# Fitting a nanobody to CbiX

The surface this nanobody covers on its target, the cobalamin biosynthesis protein CbiX from Verrucomicrobiota, is a helix and a neighbouring strand. It offers a nonpolar patch, with acidic side chains toward one end of the helix and lysines just past the other.

Target sequence: MQRKVGVVVFTHGSRVPAGNAPLLRLVEQLRQRLGTDHIEPCFMELGRPPIPAALKKLVRHGCTHIYGYALFLVPGSHLTEDIPFIFAQTLKKHPGVTWEISPALLHDPQMVEFVARHIAPVLGRE

Starting nanobody: QVQLQESGGGLVQAGDSLRLSCTTSGSNIIVGGMGWFRQAPGEEREFGASITTGGSTKYADSVKGRFTISRDNAKNTVYLQMNSLKAEDTAVYYCAAAIRRADSGGALRLYWGQGTQVTVSS

Predicted structure:
Amino acid sequence: MQRKVGVVVFTHGSRVPAGNAPLLRLVEQLRQRLGTDHIEPCFMELGRPPIPAALKKLVRHGCTHIYGYALFLVPGSHLTEDIPFIFAQTLKKHPGVTWEISPALLHDPQMVEFVARHIAPVLGRE
Amino acid sequence: QVQLQESGGGLVQAGDSLRLSCTTSGSNIIVGGMGWFRQAPGEEREFGASITTGGSTKYADSVKGRFTISRDNAKNTVYLQMNSLKAEDTAVYYCAAAIRRADSGGALRLYWGQGTQVTVSS
């Protein structure tokens, strides 16, 4: 079977529905930018859809590898401790599907430049 | 390079207790959540219990009240105390650990032991 990669982009979620809209919009923009429909948003606790639903959708669409992109600033107990077990339990009937989860955002070396772009104008710098 | 080693399985009578242990080893690793899955003959591997580095626990409904998970963070070791064992607890028990490796770009993956057989006779 040909390898087919799906992506879930996930965060903790917000009790306030408007707080979840930015993730949904980001995924719509990512689908357009990357030219694929196999990117799904999901939420660990406070939002729809939950992580299991997004994983199951990608498997139904024939994905054989799932990359979990964790939209978390720091590795907390959820990212390093709970989410991998959620993936394993959800995918128990699909042992041929592989998966992995990205590091937290602050581990990305590009975060310095990203934050600097926002701070520099306030300090009167380029 | 990452290795998970289970021990403590065996044959026991219904009502007995067993204690499983699993040690994670490897260089350049950060160990997060640890847990146990089990697989009965002819069934899928199924979640049993998990524990965070901070000690928060989760249990499958079928084992709540009978099984207790604990861990020793200094040894990267997880334990499963199994009390009041029943025939339906017969399974291969697999240790699992969420591990991030520096040399794989920091991606988080779940690693598995080879499994240890627990058999409960009536």

Residues are numbered sequentially along each chain, without an antibody numbering scheme. Nothing here is measured at the bench: structures and effects on binding are all computed. Each step mutates the baseline, the best design so far, and is compared with it.

1. Q: Does Ser50Asp/Leu108Phe strengthen, weaken or preserve predicted binding? A: It weakens it greatly, by this estimate. In the baseline, Ser50 in CDR2 lies against target Phe85, while Leu108 in CDR3 contacts target Thr80 and Pro84 and pairs backbones with Ile101. The variant cannot be placed reliably on the target. A charge beside an aromatic ring could be costly, as could added bulk, but this step cannot separate them.

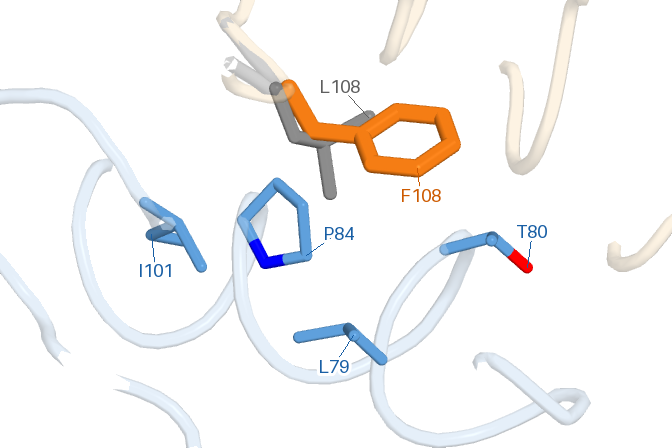
Leu108Phe is shown with the old side chain gray, the new one orange, and target Leu79, Thr80, Pro84 and Ile101 blue. Throughout, dashed lines are the polar contacts of just the one model drawn; the text goes by what most predictions agree on, which may be fewer bonds.

2. Q: Does Gly33Tyr render the nanobody less effective at binding? A: Yes, far less effective in the prediction. This CDR1 glycine hydrogen-bonds through its backbone to target Thr80 and Glu81. Tyrosine keeps the former bond, loses the latter and reaches target Pro84, Phe85 and Ala88. Although contacts also form elsewhere, binder Phe37 leaves target Phe85 and binder Glu46 loses its salt bridge to target Lys92, suggesting that the ring shifts the whole fit.

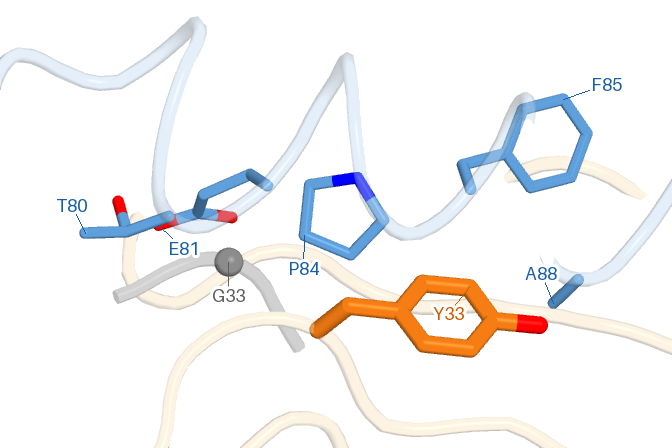
Gly33Tyr is shown with target Thr80, Glu81, Pro84, Phe85 and Ala88.

3. Q: Would Leu110Asn bind more weakly than the baseline, or more strongly? A: Much more weakly, the prediction says. Leu110 in CDR3 rests against target Phe85 and Trp99, and with asparagine no dependable binding arrangement emerges. A polar amide is probably a poor substitute for leucine against these rings.

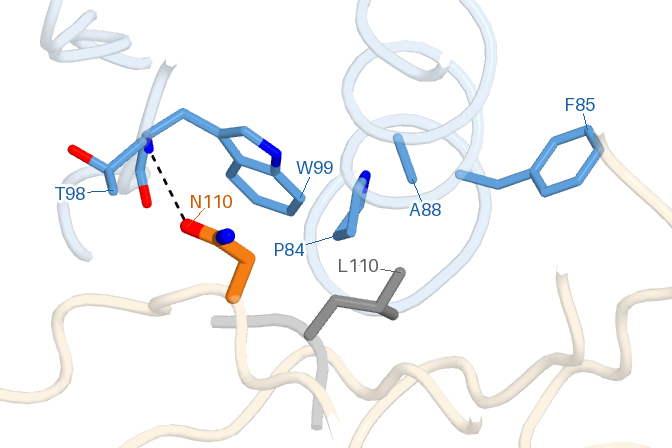
Leu110Asn is shown with target Pro84, Phe85, Ala88 and Trp99.

4. Q: After Arg100Ser/Arg109Gly, does binding go down? A: Yes, predicted binding goes down. In CDR3, Arg100 only grazes target His107, while Arg109 forms a salt bridge with target Glu100. Neither replacement keeps a steady contact. Lost charge attraction or a floppier loop could be responsible, and neither mutation can be singled out.

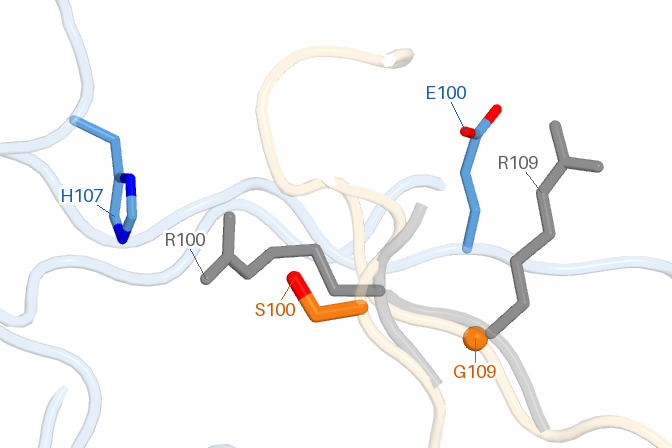
Arg100Ser/Arg109Gly is shown with target Glu100 and His107.

5. Q: What is the predicted effect of Ala98Phe/Leu110Glu on binding? A: Negative. Binder Ala98 touches target Pro84, and phenylalanine extends to Phe85, Ala88 and Trp99 too. Binder Glu110 hydrogen-bonds to target Trp99 but gives up leucine's contact with Phe85. Binder Phe37 also loses target Phe85 and Ala88, so the new contacts may come at the expense of better ones.

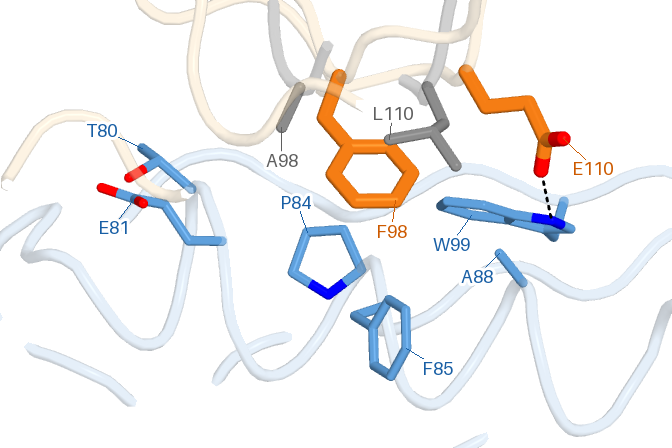
Ala98Phe/Leu110Glu is shown with target Pro84, Phe85, Ala88 and Trp99.

6. Q: Is Lys58Arg an improvement or a regression over the baseline? A: Neither; its computed binding is on par. The CDR2 lysine forms a salt bridge with target Asp82, whereas arginine simply lies against it. That particular bridge seems dispensable, at least while a positive charge stays nearby.

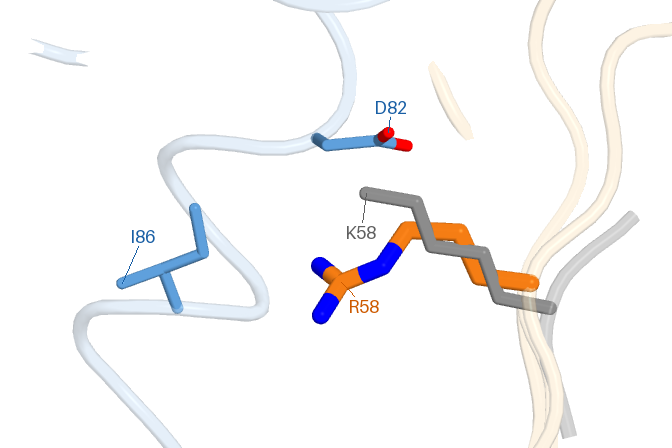
Lys58Arg is shown with target Asp82 and Ile86.

7. Q: What is your best estimate: does Ala107Ile strengthen, weaken or preserve binding? A: It strengthens predicted binding, and the mutation joins the baseline. Alanine at this CDR3 position touches target Glu100, and isoleucine also reaches target Tyr67. Next door, binder Leu108 trades contact with target Thr80 for Ile101. The larger nonpolar side chain plausibly covers the target's strands more fully.

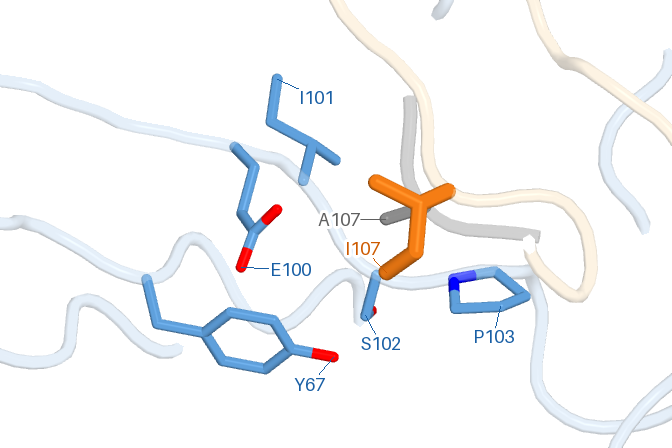
Ala107Ile is shown with target Tyr67, Glu100, Ile101 and Pro103.

8. Q: Does Ala98Thr make the nanobody a less effective binder? A: Yes, much less effective, as modelled. Threonine keeps alanine's contact with target Pro84 and adds Thr80, while binder Leu108 moves off target Pro84 toward Leu79 and Thr80. A branched, polar side chain may disturb the local packing. Size alone is a doubtful explanation, since the earlier pair containing phenylalanine suffers less.

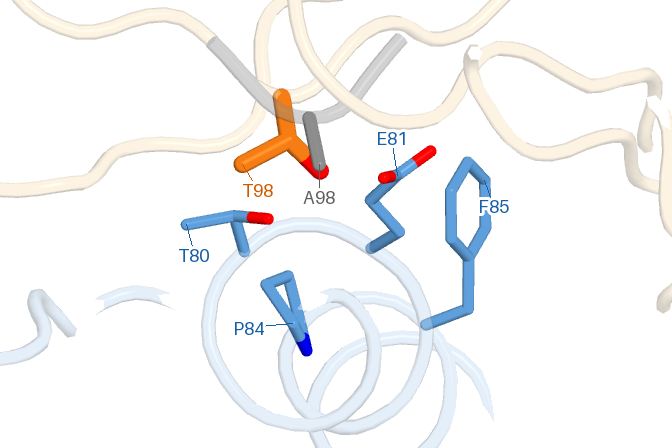
Ala98Thr is shown with target Thr80, Glu81, Pro84 and Phe85.

9. Q: Would Leu108Met bind more weakly or more strongly than the baseline? A: Probably neither; the predictions are roughly equal. Methionine retains the contact with target Pro84 and the backbone hydrogen bond to Ile101, though it no longer nestles against that residue. A flexible nonpolar chain appears to be an adequate stand-in, but the baseline keeps leucine.

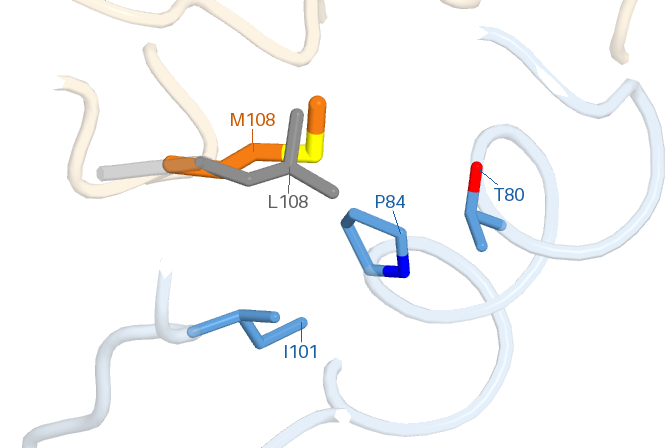
Leu108Met is shown with target Thr80, Pro84 and Ile101.

10. Q: After Thr53His, does binding fall? A: No, it is predicted to stay level. Thr53 in CDR2 hydrogen-bonds to target Glu81 through both backbone and side chain. Histidine keeps only the backbone bond, which suggests that this is the part that matters more. Threonine stays.

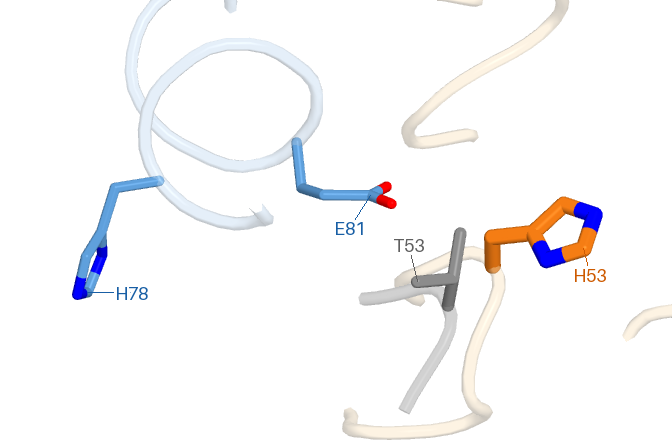
Thr53His is shown with target His78 and Glu81.

11. Q: In brief, what is the expected effect of Leu108Tyr on binding? A: Strongly negative. Leucine fits against target Pro84 and Ile101 and pairs backbones with the latter. Tyrosine merely brushes Ile101, and the hydrogen bond is gone. Since methionine is tolerated and the pair containing Leu108Phe fares badly, a rigid ring probably does not fit here.

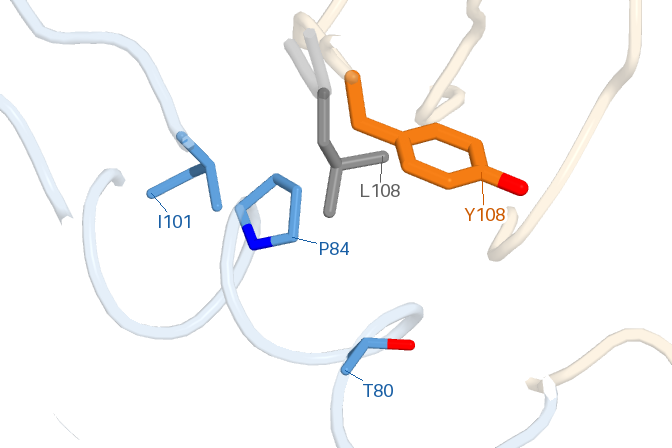
Leu108Tyr is shown with target Thr80, Pro84 and Ile101.

12. Q: For binding, is Arg109Gln an improvement or a regression? A: Neither; it is modelled on par, and arginine stays. The salt bridge to target Glu100 gives way to glancing contact with Trp99 and Glu100. Binder Arg100 gains a hydrogen bond to the backbone of target Ser102, so either that compensates or the bridge contributes little.

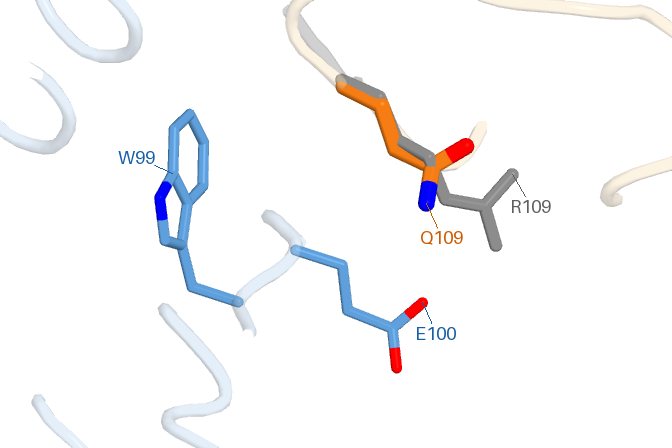
Arg109Gln is shown with target Trp99 and Glu100.

13. Q: Does Gly54Asp strengthen, weaken or preserve binding? A: It strengthens it, by this prediction, and is carried forward. The CDR2 glycine has no lasting target contact, whereas aspartate meets target His78, a plausible partner for a carboxylate. Gains elsewhere may help too, including binder Phe37 against target Gln89 and a hydrogen bond from binder Arg100 to the backbone of target Ser102.

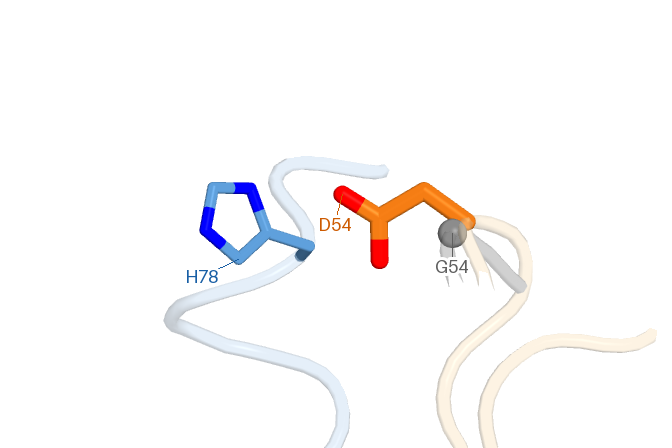
Gly54Asp is shown with target His78.

14. Q: Does Ser50Asp alone render the nanobody less effective at binding? A: Yes, less effective, as computed. Like serine, aspartate touches target Phe85, but it brings a negative charge close to target Asp82. Repulsion is a likely cause, and the new contacts of binder Phe37 and Arg100 also disappear.

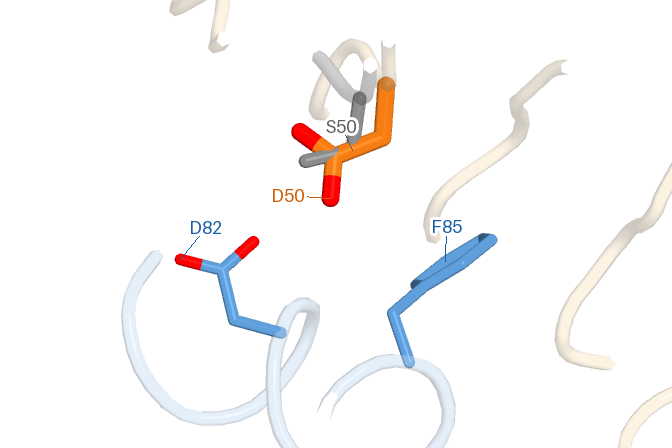
Ser50Asp is shown with target Asp82 and Phe85.

15. Q: Would Lys58Arg/Ala98Gly bind more weakly than the baseline, or more strongly? A: More strongly, by the prediction, and both mutations are kept. Arginine gives up lysine's salt bridge and only skims target Asp82, while glycine retains little of alanine's contact with target Pro84. These contacts do not explain the gain. Lys58Arg alone is neutral on an earlier baseline, which points tentatively to glycine, perhaps by letting CDR3 settle differently.

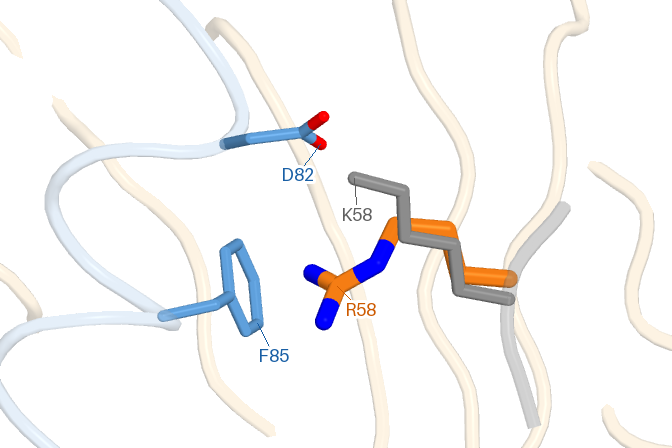
Lys58Arg is shown with target Asp82 and Phe85.

The best design overall carries Gly54Asp/Lys58Arg/Ala98Gly/Ala107Ile. It is predicted to bind far better than the start, with a confidently modelled interface.

Final nanobody: QVQLQESGGGLVQAGDSLRLSCTTSGSNIIVGGMGWFRQAPGEEREFGASITTDGSTRYADSVKGRFTISRDNAKNTVYLQMNSLKAEDTAVYYCAAGIRRADSGGILRLYWGQGTQVTVSS

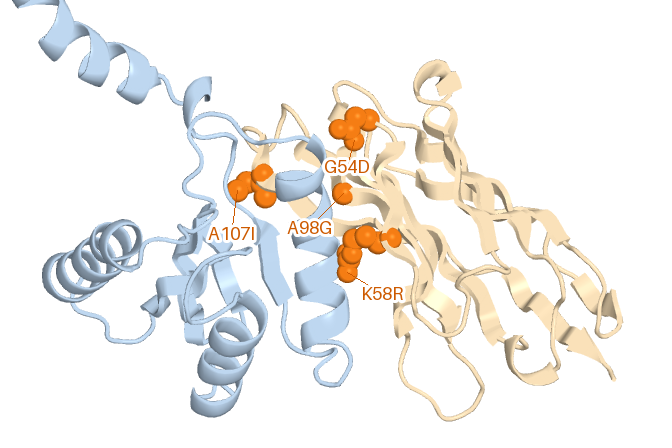
The final complex shows the target in pale blue and the nanobody in pale orange, with side chains that differ from the start as orange spheres.

What does this target want from a binder? The predictions favor nonpolar cover over target Pro84, Phe85, Ala88 and Trp99, supplied by framework Phe37, Phe47 and Trp112 together with CDR3. In that loop they favor leucine at 110, isoleucine at 107, and leucine or methionine at 108 with its backbone paired to target Ile101.

Around this patch, the favored design hydrogen-bonds to target Glu81 through the backbones of binder Gly33 and Thr53, and bridges binder Glu46 to target Lys92. Aspartate is preferred to glycine at binder position 54, where it finally rests against target Ser77. Binder position 58 accepts lysine or arginine, 109 arginine or glutamine, and 98 does best as alanine or, alongside Arg58, glycine.

On the binder, the predictions argue against tyrosine at 33, aspartate at 50, threonine at 98, aromatic rings at 108 and polar side chains at 110, even where these make new contacts.